The target is a cyclic nucleotide-binding domain-containing protein from the Terrabacteria group.

Target sequence: MTLTHDRRVELIGGCPLFHGLDAAGLAAVAAAAIEVEFPAERVIARQGEIGTGFFVVVDGTVRVIRDGIVVAHLGPGEFFGELSLLDGGPRVAQVVADGPSRCLALASWDFERVLREEPGVALSVLRVVAGRLREVTSDHRT

Starting minibinder sequence: SINELAEREYETFKKYARKQGKAVNEDLFVLWAAKFAEKYHAKLDMLPDEKSEFGFRLDFTLLPR

Structure prediction before any mutation:
């Protein structure tokens, strides 16, 4: 189901990633973002492939699978796909919709532009990535 | 039909991506499809299809205004 522009702005403003954007910033992200609905069990990102999409979960849950092992579940307000877009490398994990899920998506060029124009968003991404890195290094054996 | 229009616009998108040195991967296919659906006020269904390049095909249905 496609959201109106105003509903999309409201949804984006509720995501922690975009916390602190002013009205102009929220409108810019809303204009760039595309709402995508995924049926249950849809593979959204495939490990080892070059990714061009960044995704924020807005409804439902996705699971993150690395080397055949589920390593995380992500729910509303959480994002994935950022590493491939940040460094140009292949997807480090597979991401699959647990049930019907809805995401806001940014193509790599829109994601890059948002980060460049909205330093607050870039800082939010960095904080989440740092947290994820801490988890991986705390579970050092992987 | 909207699905015939989608096929034509997708072929144009693929040509543009190719000129930019990029192949349309599954991510771009999904993002393109979602943008197309928004542009024409259509519902997008991603239907399993083992014979399709990415394991699914697209079906668009125009929504009432």
């Amino acid at each position: 189901m496609t959201l109106t522009h105003d509903r999309r702005v409201e949804l984006i403003g509720g995501c922690p990633l975009f916390h602190g954007l002013d009205a102009a910033g929220l409108a810019a992200v809303a204009a760039a973002a595309i709402e995508v609905e995924f049926p249950a069990e849809r593979v959204i990102a495939r490990q080892g492939e070059i990714g061009t999409g960044f995704f924020v979960v807005v409804d439902g849950t996705v699971r993150v699978i690395r080397d055949g092992i589920v390593v995380a579940h992500l729910g509303p307000g959480e994002f994935f796909g950022e590493l491939s877009l940040l460094d140009g490398g292949p997807r480090v994990a597979q991401v699959v919709a647990d049930g019907p899920s809805r995401c806001l998506a940014l193509a790599s060029w829109d994601f890059e532009r948002v980060l460049r124009e909205e330093p607050g968003v870039a800082l939010s991404v960095l904080r989440v990535v740092a947290g994820r890195l801490r988890e991986v290094t705390s579970d050092h054996r992987t | 039909s909207i699905n015939e229009l989608a096929e034509r616009e997708y072929e144009t998108f693929k040509k543009y991506a190719r000129k930019q040195g990029k192949a349309v991967n599954e991510d771009l296919f999904v993002l393109w499809a979602a943008k197309f659906a928004e542009k024409y006020h259509a519902k997008l269904d991603m239907l399993p299809d083992e014979k399709s390049e990415f394991g699914f095909r697209l079906d668009f249905t125009l929504l009432p205004r």

All structures and outcomes here come from computation, and none has been measured by experiment.

## Round 1: E26D

Judged against the starting design, which serves as the reference, the E26D variant's predicted hold on the target is looser. The mutation shortens an acidic side chain in the binder's second helix. Neither design can be placed reliably on the target, so no contact explains the difference.

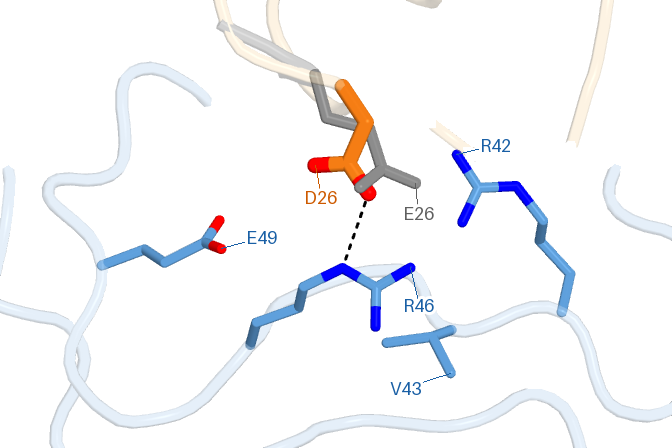
E26D with target R42, V43, R46 and E49, showing the old side chain in gray, the new one in orange and target residues in blue. Dashes in these pictures mark polar contacts in a single prediction; a bond that most other predictions lack is treated as absent in the text.

## Round 2: M46I

Of the two, the reference and the M46I variant, the better predicted binder is the reference. A flexible methionine in the binder's first strand becomes a branched isoleucine. Both complexes are uncertain, which leaves the cause open, and the binder keeps M46.

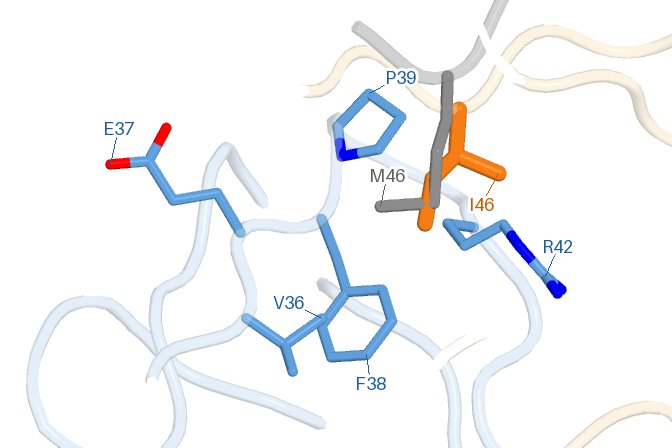
M46I with target V36, E37, F38, P39 and R42.

## Round 3: V30M

With V30M, computed binding comes out weaker than for the reference. The mutation lengthens a nonpolar side chain in the binder's second helix, but there is no dependable structure to show what it meets. Valine stays.

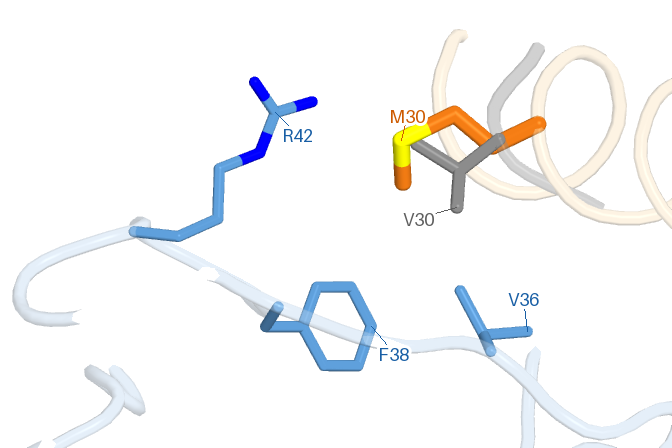
V30M with target V36, F38 and R42.

## Round 4: N25R/K35W/E38W/M46V

This round tries N25R/K35W/E38W/M46V; binding to the target drops, per model. The binder gains a loop arginine, two tryptophans in place of charged residues on the second helix, and a smaller strand residue. Its placement remains unresolved, and no single mutation can be blamed. The start is still the reference.

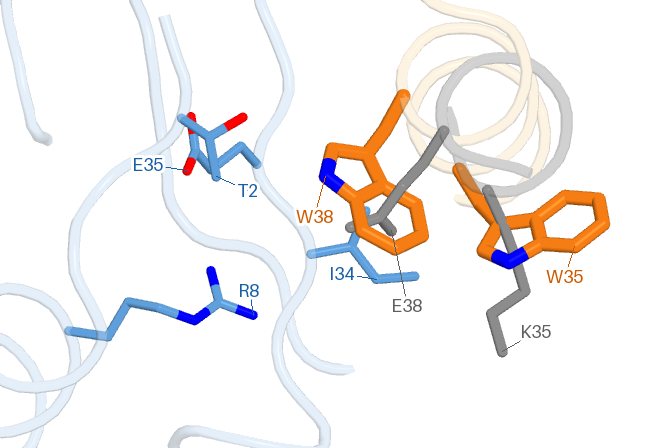
E38W and K35W with target T2, R8, I34 and E35.

## Round 5: K22E

K22E enters as a predicted improvement on the reference. After this charge reversal in the loop between its helices, the binder takes up a well-defined position. Its E22 lies against target T52 and W109 and hydrogen-bonds to target S108. A carboxylate can accept a hydrogen bond where lysine's ammonium cannot, which may help seat the loop. The variant becomes the reference.

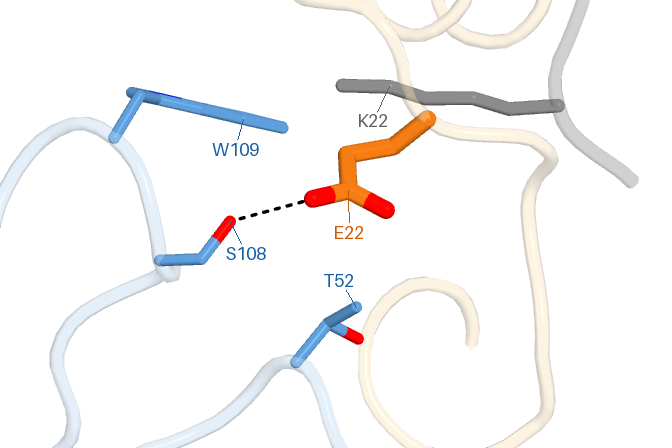
K22E with target T52, S108 and W109.

## Round 6: F13Y/E22D/D27V/L28F

Judged against the reference, the F13Y/E22D/D27V/L28F variant's modelled hold is far looser. In the reference, binder F13, E22 and L28 all touch target W109, while binder D27 hydrogen-bonds to the backbone of target T52 and G53 and forms a salt bridge with target R91. The variant has no reliable placement and is dropped. Valine cannot make those polar contacts, so D27V is a plausible cause, though it is not isolated.

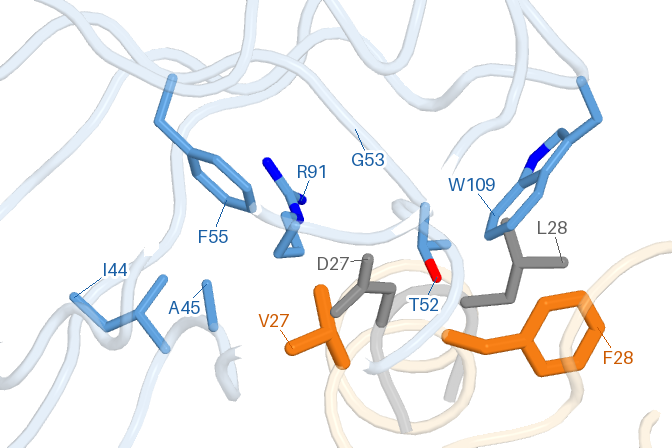
D27V and L28F with target T52, G53, F55, R91 and W109.

## Round 7: E38Q

Between the reference and the E38Q variant, neither is predicted to be the better binder. On the second helix, binder E38 touches target T2 and forms a salt bridge with target R8. Glutamine keeps the T2 contact and gives up the bridge, but meets target E35 and hydrogen-bonds to its backbone. The exchange appears even and is not carried forward.

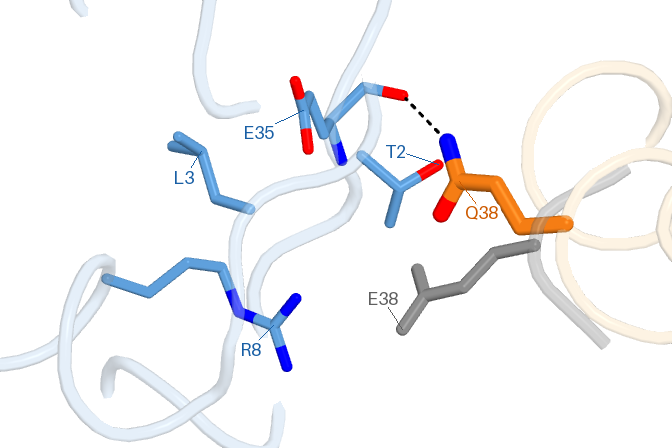
E38Q with target T2, L3, R8 and E35.

## Round 8: D27E

With D27E, predicted binding comes out far stronger than for the reference. Like the aspartate, binder E27, early in the second helix, hydrogen-bonds to the backbone of target T52 and G53 and pairs with target R91. Elsewhere, binder L28 gains contact with target A107, and binder E22 leaves target T52.

Since the polar partners are unchanged, the likely benefit is geometric: an extra methylene may let the carboxylate reach them while the helix sits more comfortably. The variant becomes the reference.

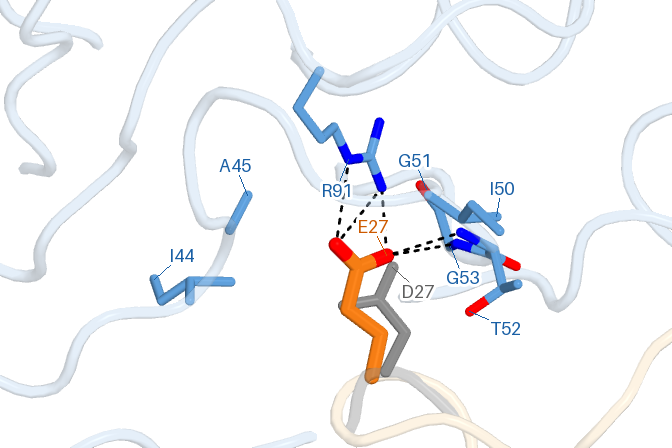
D27E with target I50, G51, T52, G53 and R91.

## Round 9: Y16L

This round tries Y16L; binding drops sharply, per model. Binder Y16, on the first helix, rests against target W109, whereas leucine makes no lasting contact with the target. Binder L28 also loses target A107. A broad aromatic ring probably reaches and covers the indole in a way leucine cannot. The reference keeps tyrosine.

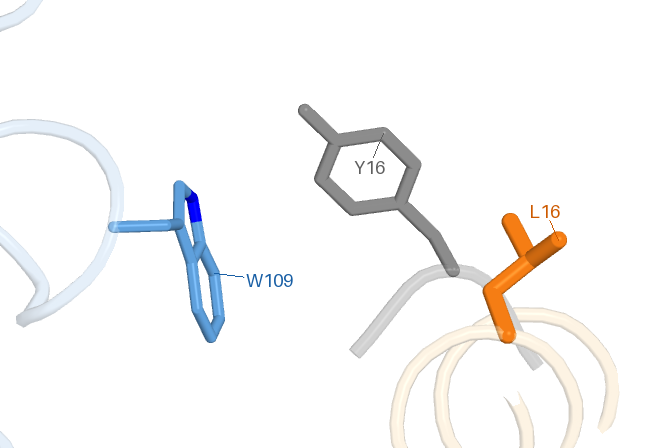
Y16L with target W109.

## Round 10: F13W/Q20M/E22K/E27A

F13W/Q20M/E22K/E27A registers as a large predicted regression from the reference. Binder F13, Q20 and E22 all border target W109 beforehand; afterward, the binding mode is undefined. E22K restores the lysine of the poorly placed start, and E27A removes the carboxylate that engages target T52, G53 and R91. Either could be costly, as could the first-helix mutations, and the whole set is discarded.

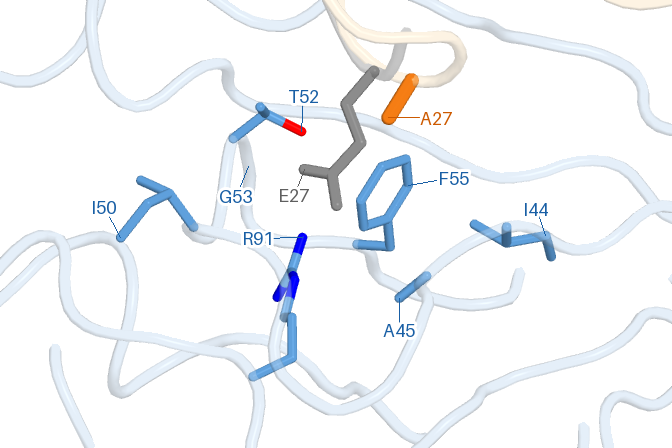
E27A with target I50, T52, G53, F55 and R91.

## Round 11: A34M

Set against the reference, the A34M variant's computed hold on the target is far looser. Binder A34, on the second helix, sits against target V36, and with methionine the binder no longer docks convincingly. The helix probably passes too close to this target strand to admit a long side chain. Alanine stays.

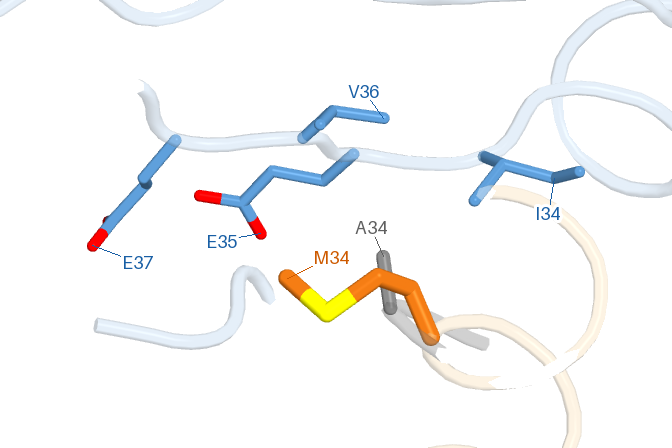
A34M with target I34, E35, V36 and E37.

## Round 12: F13I

Of the reference and the F13I variant, the reference is by far the better predicted binder. Binder F13 leans on target W109, but isoleucine finds no consistent partner, and binder Y16, A17 and Q20 lose W109 as well. New contacts, from binder E27 to target T52 and binder L31 to target T52 and W109, do not compensate. The phenyl ring seems to hold the first helix against the tryptophan, and it is retained.

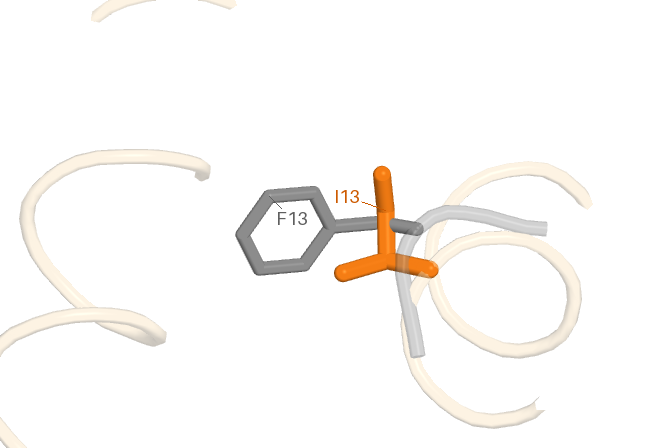
F13I, with the old binder laid onto the new pose and no target residue near enough to draw.

## Round 13: E22H

With E22H, modelled binding comes out weaker than for the reference. The binder's loop histidine still touches target W109 but lacks glutamate's hydrogen bond to target S108. Binder F13 and A17 also slip off W109, and binder N25 stops resting on target T52. Losing a polar tether may loosen the surrounding packing. The mutation is not kept.

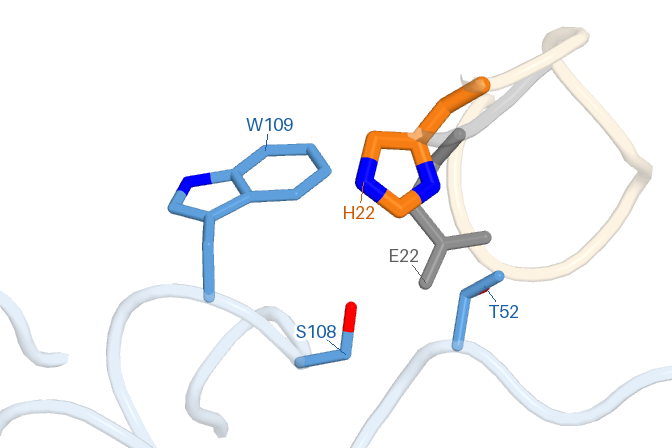
E22H with target T52, S108 and W109.

## Round 14: N25R

This round tries N25R; binding falls, per model. In the binder's loop, N25 hydrogen-bonds to target T52 and the backbone of target I50, while arginine merely lies against I50.

The change spreads: binder V30, A34 and K35 gain contacts with target F38, I34 and D110, respectively, while binder E22, L28 and L31 lose theirs with target S108, A107 and I34. The short amide probably fits this target loop better than a long cation does, and asparagine stays.

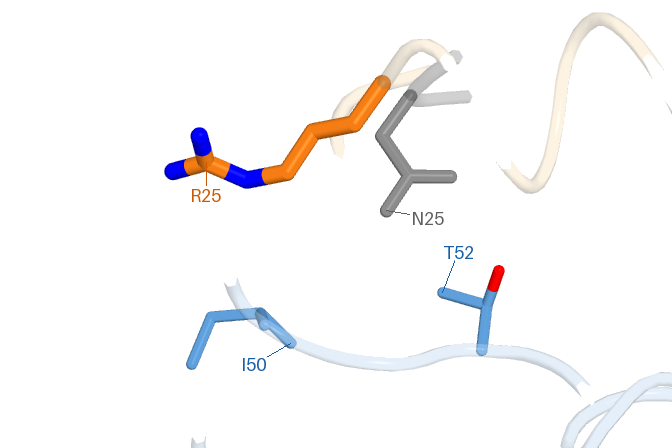
N25R with target I50 and T52.

## Round 15: Y16W/E22Y/E38Q/M46I

Y16W/E22Y/E38Q/M46I enters as a computed improvement on the reference. Binder W16 and Y22 keep their predecessors' contact with target W109, and Y22 hydrogen-bonds to target E112 where glutamate bonded to target S108. Binder Q38 gives up the salt bridge to target R8 and only grazes target A33 and I34. Binder I46 settles against target F38, P39 and R42, where methionine just brushed target E37 and R42.

Elsewhere, binder A23, E26 and L31 gain packing with target I50, R46 and T52, respectively. Binder A17 and Q20 leave target W109, and binder N25 loses its hydrogen bond to target T52.

Better packing around W109 and F38 could explain the gain, but no one mutation earns the credit. Alone, in earlier backgrounds, E38Q is neutral and M46I unfavorable. All four pass into the new reference.

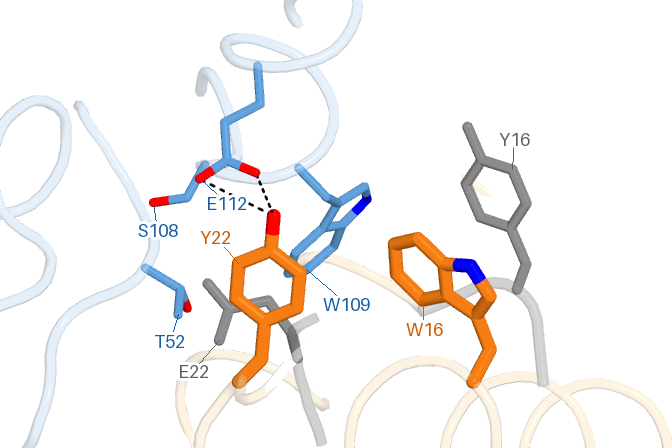
E22Y and Y16W with target T52, S108, W109 and E112.

## Round 16: G55K

Judged against the reference, the G55K variant's predicted hold is neither firmer nor looser. As glycine or lysine, this binder loop residue only skims target R42, so it is probably too peripheral for the added length and charge to matter. Glycine stays.

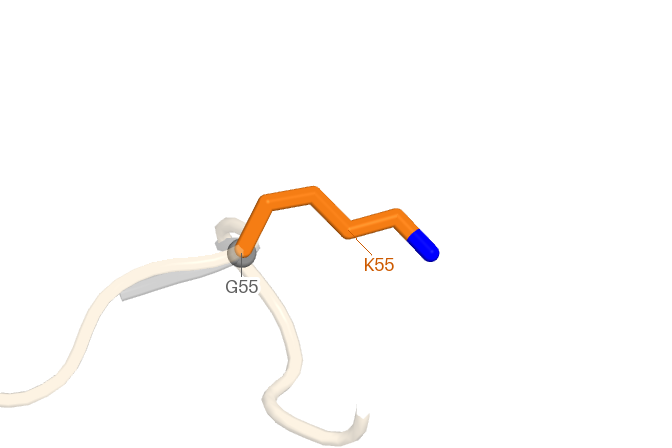
G55K, with no target residue near enough to draw.

## Round 17: N25H/L28P/K35F/I46V

Of the two, the reference and the N25H/L28P/K35F/I46V variant, the reference is expected to bind far better. Binder H25 preserves the backbone hydrogen bond to target I50, and binder P28 touches target T52 as well as W109. Binder F35 meets target I34 but forfeits lysine's salt bridge to target D110 and its hydrogen bond to the backbone of target A32. Binder V46 keeps target R42 but loses F38 and P39.

Binder Y22 gains packing against target E112, while binder E26 and L31 lose theirs against target R46 and T52. Lost polar contacts, thinner packing and a proline in the second helix may all contribute. None of the mutations is kept.

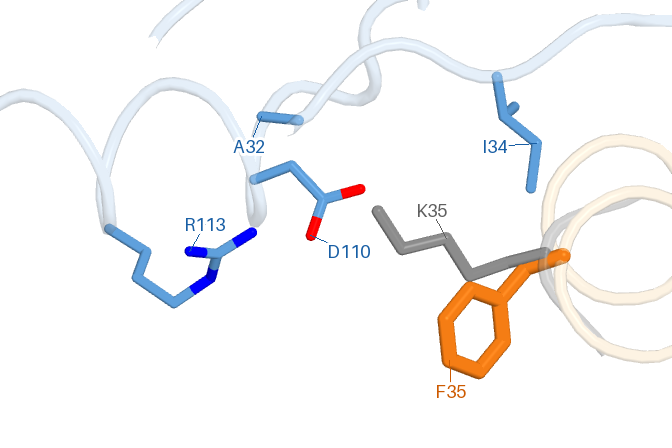
K35F with target A32, I34, D110 and R113.

## The resulting design

The best design overall is the round 15 variant, predicted to bind far better than the start, from which it differs by Y16W/K22Y/D27E/E38Q/M46I.

Final sequence: SINELAEREYETFKKWARKQGYAVNEELFVLWAAKFAQKYHAKLDILPDEKSEFGFRLDFTLLPR

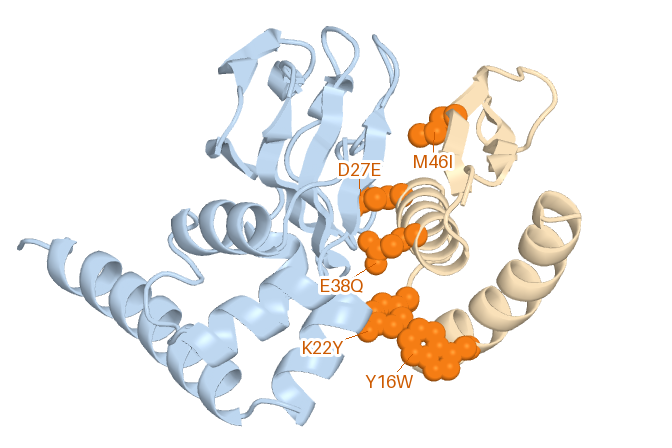
The whole final complex, with the target in pale blue, the binder in pale orange and side chains that differ from the start as orange spheres.

The predictions favor glutamate at binder position 27, where it reaches the backbone of target T52 and G53 and pairs with target R91; the shorter aspartate does much less well. Nearby, binder N25 hydrogen-bonds to the backbone of target I50 and is preferred to arginine. Binder E26 and K35 form salt bridges with target R46 and D110, though neither bridge is tested in isolation, and K35 sits near the like charge of target R113.

Around target W109, the predictions favor aromatic rings at binder positions 13 and 16, and a residue at 22 that both touches the tryptophan and hydrogen-bonds nearby, as glutamate and tyrosine do. Binder L28, V30, L31, A34 and I46 supply a nonpolar face for target I34, V36, F38, F55, A107 and W109, with position 34 apparently best kept small. Binder positions 38 and 55 tolerate glutamine and lysine, respectively.

The changes to avoid, by these predictions, are shortening or removing the binder's acid at 27, replacing its rings at 13 or 16 with aliphatic side chains, adding bulk at 34, and placing lysine or histidine at 22.